Mutations in a nanobody designed against a (2Fe-2S) ferredoxin domain

The starting design is a 116-residue nanobody (VHH), modelled against the loops, a strand and a neighbouring helix of a (2Fe-2S) ferredoxin domain-containing protein from an Armatimonadota bacterium. All structures and outcomes here come from computation, and none from measurement.

Target sequence: MVDVRVCVGSSCHLRGGAKTLKLLHTLINDAGVQGQVSLRADLCLASCLGAPNVLVDGEPFGGVTPDRAEDFFRERILPKVRNGVGAGDRLD

Starting design: QLQLVESGGGLVQAGGSLRLSCTASGSADRMGWFRQGPGKEREFVAVINSDGGRTYYVDSVKGRFTISRDNAKNTLYLQMNSLKSEDTAVYYCAAIYGEDSLEVYWGKGTRVTVSS

Predicted complex (target, then binder):
Amino acid sequence: MVDVRVCVGSSCHLRGGAKTLKLLHTLINDAGVQGQVSLRADLCLASCLGAPNVLVDGEPFGGVTPDRAEDFFRERILPKVRNGVGAGDRLD
Amino acid sequence: QLQLVESGGGLVQAGGSLRLSCTASGSADRMGWFRQGPGKEREFVAVINSDGGRTYYVDSVKGRFTISRDNAKNTLYLQMNSLKSEDTAVYYCAAIYGEDSLEVYWGKGTRVTVSS
């Protein structure tokens, strides 16, 4: 089970956190991996500049805007579901 | 749908204290406080998990602010001590409702003004 938490309520241009969450929800379902990914909103946020926007198994990633959500899913989430090997091994 | 109502804001002198409360219309999972100062974007202040055992604070309030909750009353608190003018803001209560929620619920805010 891959744990994905999207931090919401952060400032700056990260108002897209709720949109990113909904896009990741759609991407997870479209890939048929909803039984293997735990997706949640979370309130634990660092500063908006350089701050983590998404945690994947506790590893923080910043700048995950809505327009980057599909690339993020394919690079950081999907590889952990399919083979447990580092992201980018087979996604590209 | 979860409803959140904040109270306890007001005018206070620097060095003073205030206690904010937020009453939820039902049981919530994680709850937290955010604030928006004049001309600034909303920023994180503190968060507390559902059982009250784990807390996390933004560095600028550590040692001065204490988040707590009373689950029997569905109420979240923020004890603010040693207040500074930089703490002037509208303070918002936030909550995640249920373990599978994909939404964050917000209160309308309570204003805190710290005068020098």

Residues are numbered sequentially along each chain, without an antibody numbering scheme. Binder residues Phe34, Val47, Ala94, Ile96 and Val104 gather around target Leu43. Ile96 also touches target Ala41 and Asp42, and binder Arg30 forms a salt bridge with that aspartate. Binder Leu102 rests on target His25 and Leu39, Val104 on target Val8, Phe34 and Trp106 on target Gly9, and Tyr56 on target Cys44. Each trial mutates the best design so far, called the incumbent, and is judged against it.

Trial 1 mutates Ser101 to Leu, and predicted binding is enhanced. The serine only grazes target Arg40 and Ala41, whereas the leucine lies against Arg40 and makes a backbone-to-backbone hydrogen bond with Ala41. Binder Leu102 also gains contact with Arg40. An arginine has a stretch of hydrocarbon below its charged tip, which probably suits a nonpolar neighbour. Leu101 is carried forward.

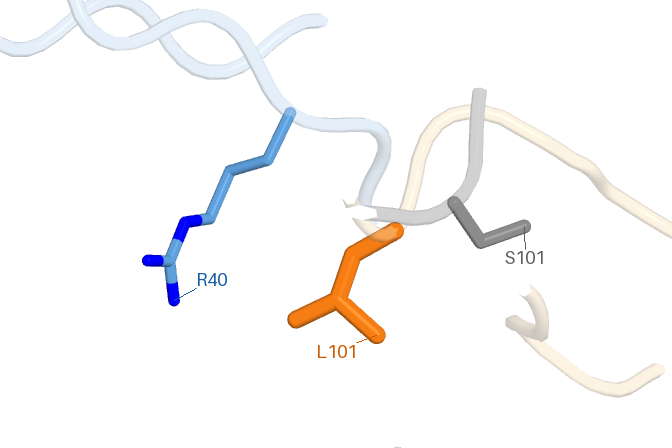
Ser101 to Leu beside target Arg40, with the old side chain in gray, the new one in orange and the target in blue. These views use one predicted model apiece and draw its polar contacts as dashes; some don't hold up in repeat predictions, and the text doesn't count them.

In trial 2, introducing Ala95 to Thr and Ile96 to Leu together greatly impairs predicted binding. In the incumbent, Ala95 scarcely reaches target Leu43, while Ile96 sits against target Ala41, Asp42 and Leu43. The variant cannot be placed reliably on the target, so there are no new contacts to read, and the loss cannot be assigned to either mutation. Both are dropped.

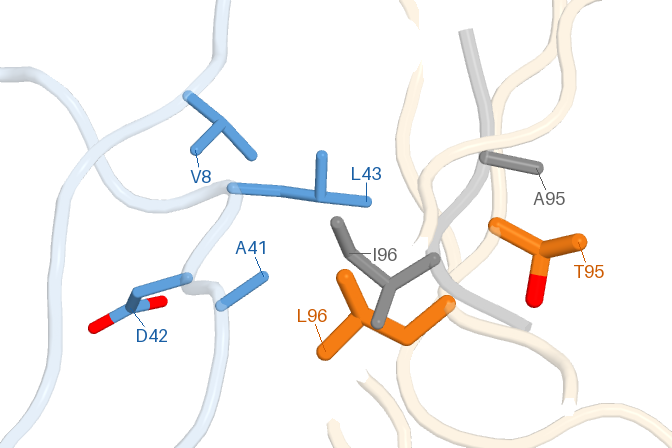
Ala95 to Thr and Ile96 to Leu, with target Val8, Ala41, Asp42 and Leu43.

Trial 3, Ala95 to Val with Leu102 to His, is worth a look because it sharply weakens modelled binding. Leu102 normally lies across target Leu21, His25, Leu39 and Arg40, but this variant has no trustworthy binding arrangement. A polar histidine may fit that partly hydrophobic surface poorly, or a branched residue at 95 may disturb the binder itself. The pair does not separate these possibilities, and the incumbent stands.

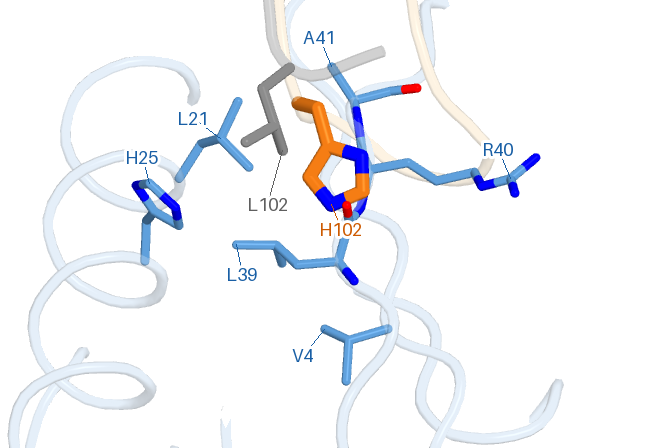
Leu102 to His, laid onto the earlier design's pose, near target Leu21, His25, Leu39 and Arg40.

Versus the incumbent, Ile96 to Trp in trial 4 is predicted to bind far worse. The isoleucine fits against target Ala41, Asp42 and Leu43, and with tryptophan the binder's placement becomes uncertain. The indole ring is plausibly too large for this spot, so Ile96 stays.

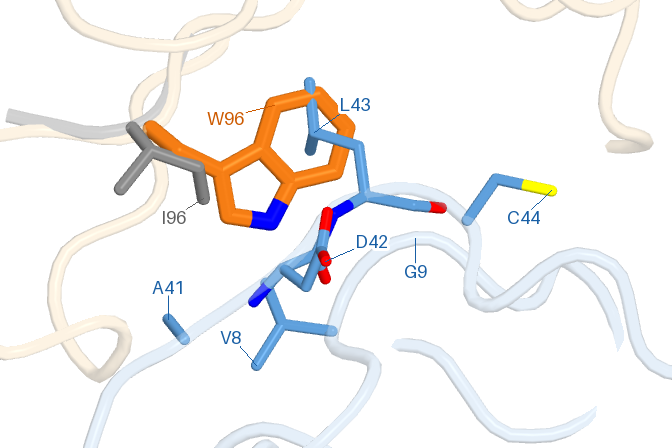
Ile96 to Trp, overlaid on the earlier design's pose, with target residues including Val8, Ala41, Asp42 and Leu43.

Trial 5 is Arg30 to Gln, and the prediction, in short, is far better. The arginine's salt bridge with target Asp42 gives way to hydrogen bonds from the glutamine to Asp42 and to the backbone of target Leu43, along with packing against Leu43. Binder Val47 loses touch with target Cys44, as does binder Ile96 with Asp42. The shorter, neutral amide seems to match this part of the target better than the charge pair does. Gln30 joins the incumbent.

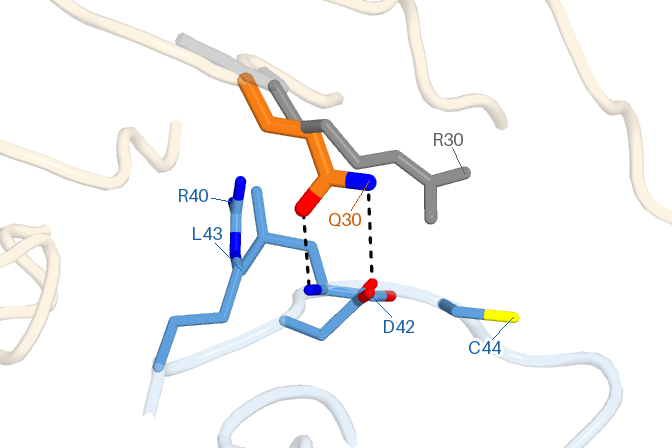
Arg30 to Gln, with target Arg40, Asp42, Leu43 and Cys44.

Trial 6 mutates Ala94 to Leu, and computed binding is diminished. Either side chain touches target Leu43, but with leucine present, binder Phe34 no longer reaches Leu43 and binder Trp106 leaves target Gly9. The added bulk appears to displace useful neighbours. Ala94 is retained.

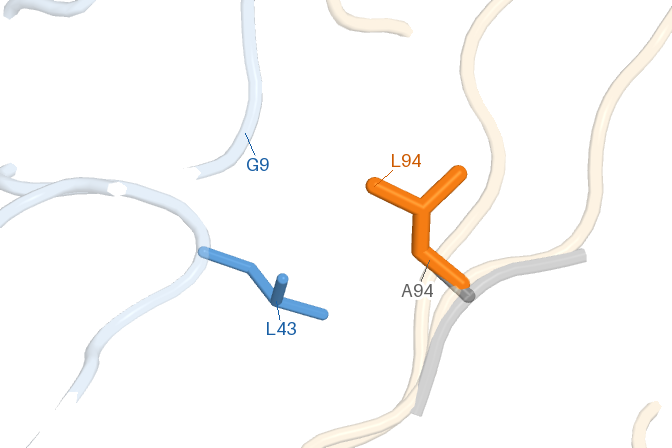
Ala94 to Leu, with target Gly9 and Leu43.

When introduced together in trial 7, Gly98 to Arg and Val104 to Phe improve predicted binding. Position 98 makes no consistent contact with the target as either glycine or arginine. Val104 touches only target Val8, while the phenylalanine extends to Leu14, Ala18 and Leu21 on the target's helical surface. Covering this hydrophobic patch is the likelier source of the gain, though this trial alone cannot divide the credit. Both mutations are carried forward.

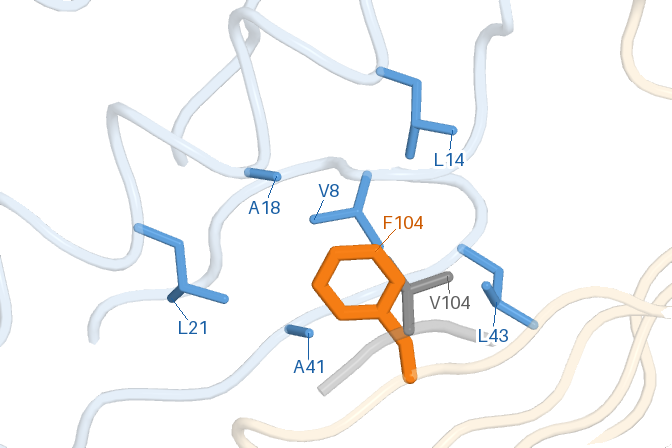
Val104 to Phe, with target residues including Val8, Leu14, Ala18 and Leu21.

Trial 8, Leu101 to Gln, deserves a look because it impairs modelled binding. Glutamine keeps both the packing against target Arg40 and the backbone hydrogen bond with target Ala41, so the contacts do not explain the drop. A polar side chain may simply be a poorer partner for the arginine's hydrocarbon stretch. Leu101 stays.

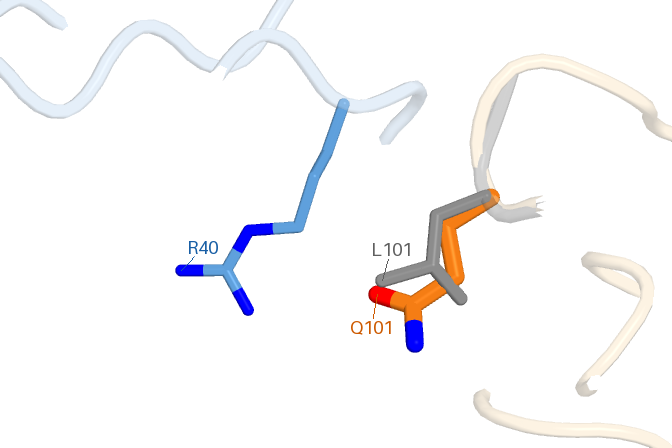
Leu101 to Gln beside target Arg40.

Compared with the incumbent, Phe104 to Val in trial 9 is expected to bind worse. Valine holds on to target Val8 but gives up Leu14, Ala18 and Leu21, and binder Leu102 also loses Leu21. A new salt bridge from binder Glu103 to target Lys22 and renewed contact between binder Ile96 and target Asp42 do not make up the difference. Because Arg98 is present in both designs, this reversal isolates a benefit from Phe104, which is kept.

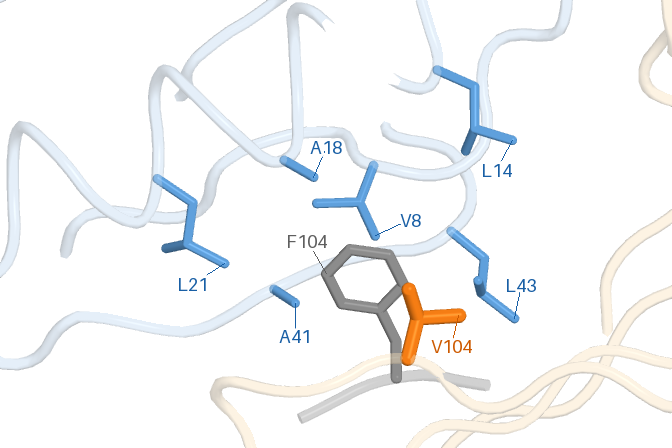
Phe104 to Val, with target residues including Val8, Leu14, Ala18 and Leu21.

Trial 10 is Ile96 to Lys, and the computed verdict is far worse. Ile96 now lies on target Ala41 and Leu43, both nonpolar, and the lysine variant finds no dependable position on the target. Burying a charge there would presumably be costly. The incumbent is unchanged.

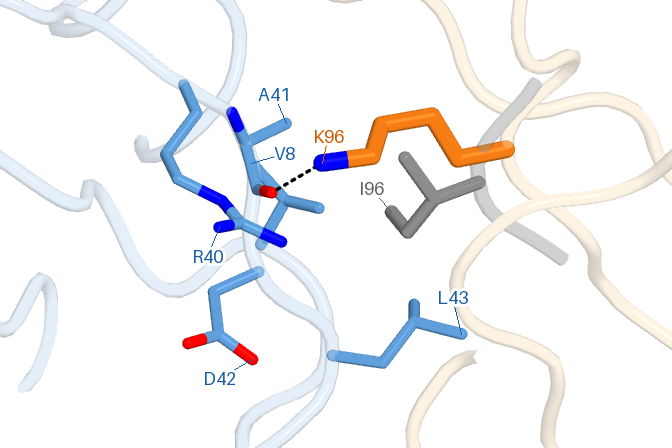
Ile96 to Lys, with target Val8, Arg40, Ala41, Asp42 and Leu43.

Trial 11 mutates Ala94 to Tyr, and predicted binding is greatly diminished. Alanine tucks against target Leu43, whereas tyrosine leaves the complex without a convincing model. Taken with the leucine result, this suggests a tight space in which the penalty grows with side-chain size. Ala94 remains.

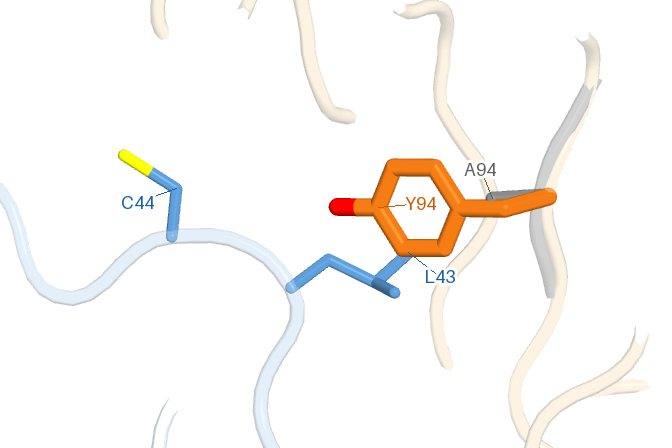
Ala94 to Tyr, placed on the earlier design's pose, with target Leu43 and Cys44.

When introduced in trial 12, Ile96 to Thr impairs predicted binding. Threonine still touches target Ala41 and Leu43. It branches at the same point as isoleucine, which may be why it does less harm than tryptophan or lysine, but it is smaller and offers a hydroxyl to nonpolar partners. The mutation is dropped.

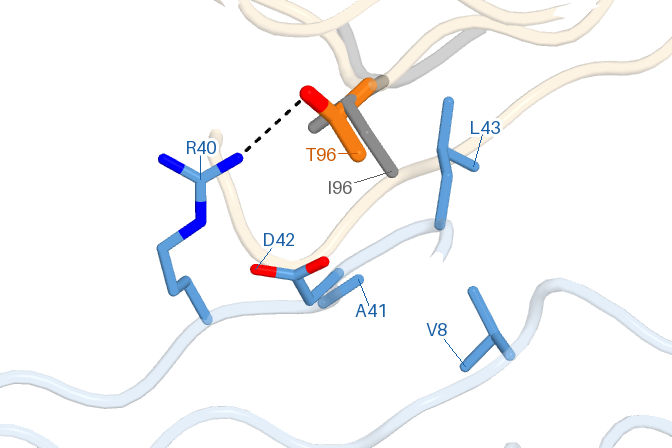
Ile96 to Thr, with target Val8, Arg40, Ala41, Asp42 and Leu43.

Trial 13, Leu101 to Ser, is worth noting because it severely weakens computed binding. In this background serine, like leucine, contacts target Arg40 and makes the backbone hydrogen bond with target Ala41, so the contacts leave the loss unexplained. The result suggests that leucine's advantage lies in its nonpolar bulk more than in that hydrogen bond. Leu101 is kept.

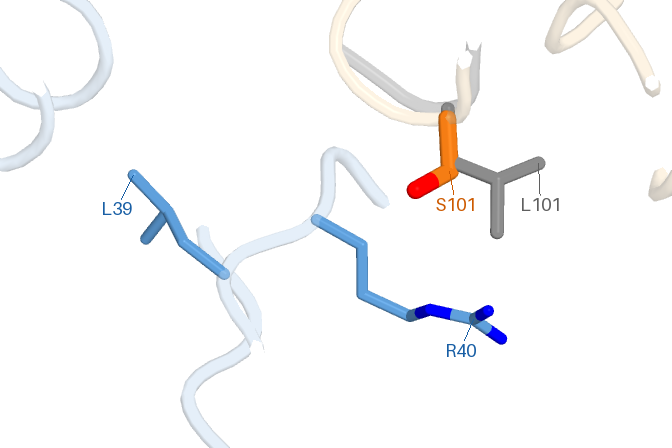
Leu101 to Ser, with target Leu39 and Arg40.

Versus the incumbent, Asp29 to Ser in trial 14 is predicted to bind worse. The aspartate forms a salt bridge with target Arg40, which the serine hardly reaches. Losing the charge pair is the likely cause, and Asp29 stays.

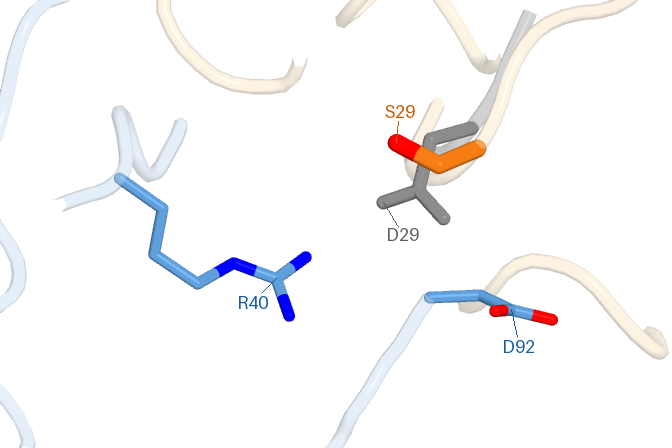
Asp29 to Ser, with target Arg40 and Asp92.

Trial 15 is Leu101 to Glu, and the prediction, in brief, is far worse. Glutamate preserves the packing against target Arg40 and the backbone hydrogen bond with target Ala41, and even adds a salt bridge to Arg40. Elsewhere, binder Phe34 gains target Ser10 and binder Trp106 loses target Gly9. The new charge pair may not repay the cost of stripping water from a carboxylate, particularly as Arg40 already has a partner in binder Asp29. The incumbent stands.

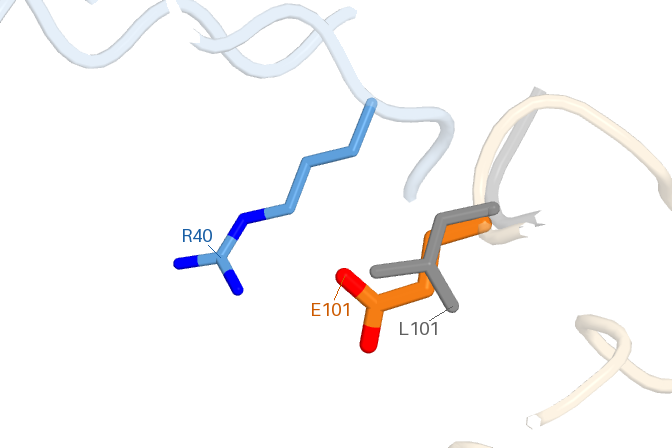
Leu101 to Glu beside target Arg40.

Trial 16 mutates Phe104 to Ile, and modelled binding is diminished. Isoleucine keeps target Val8 and picks up Leu43, but misses Leu14, Ala18 and Leu21. As with valine, being hydrophobic seems insufficient without the reach of the ring. Phe104 is retained.

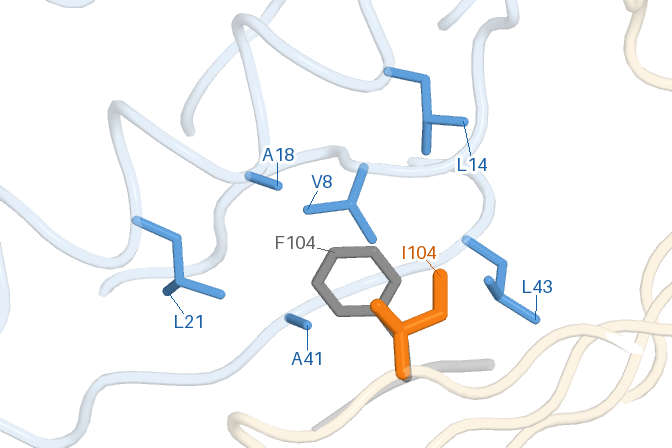
Phe104 to Ile, with target Val8, Leu14, Ala18, Leu21, Ala41 and Leu43.

The best design overall is the one made in trial 7, carrying Arg30 to Gln, Gly98 to Arg, Ser101 to Leu and Val104 to Phe. It is predicted to bind far better than the starting design, and its interface is modelled with moderate confidence.

Final design: QLQLVESGGGLVQAGGSLRLSCTASGSADQMGWFRQGPGKEREFVAVINSDGGRTYYVDSVKGRFTISRDNAKNTLYLQMNSLKSEDTAVYYCAAIYREDLLEFYWGKGTRVTVSS

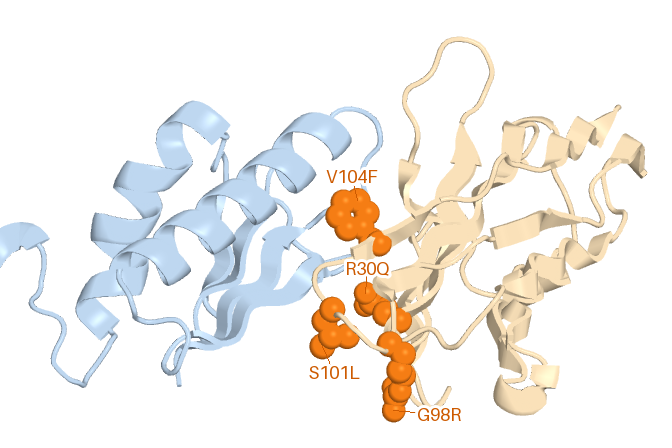
The whole final complex, with the target in pale blue, the binder in pale orange and the side chains that differ from the start as orange spheres.

Against this target, the predictions favor a binder that closely surrounds target Leu43 with Phe34, Val47, a small alanine at 94 and a nonpolar, branched isoleucine at 96. At binder position 30 they prefer glutamine to arginine, with hydrogen bonds to target Asp42 and the Leu43 backbone. Target Arg40 is best met by an aspartate at binder position 29 for its charge and a leucine at 101 for packing. On the helical side, binder Leu102 spans target Leu21, His25 and the adjacent strand, while a phenylalanine at 104 covers target Val8, Leu14, Ala18 and Leu21. Binder Arg42, Phe44, Tyr56 and Trp106 add contacts with the target's loops but are untested, and Arg98 has no demonstrated role of its own.

The predictions disfavor extra bulk at binder position 94, a large, charged or polar residue at 96, a polar or acidic one at 101, a shorter aliphatic one at 104, and removal of the charge at 29. Both double mutants involving position 95 also fare badly, though that position is never changed alone. A salt bridge is no guarantee of improvement here: it appears to help at 29, but at 30 and 101 the predictions prefer a neutral side chain.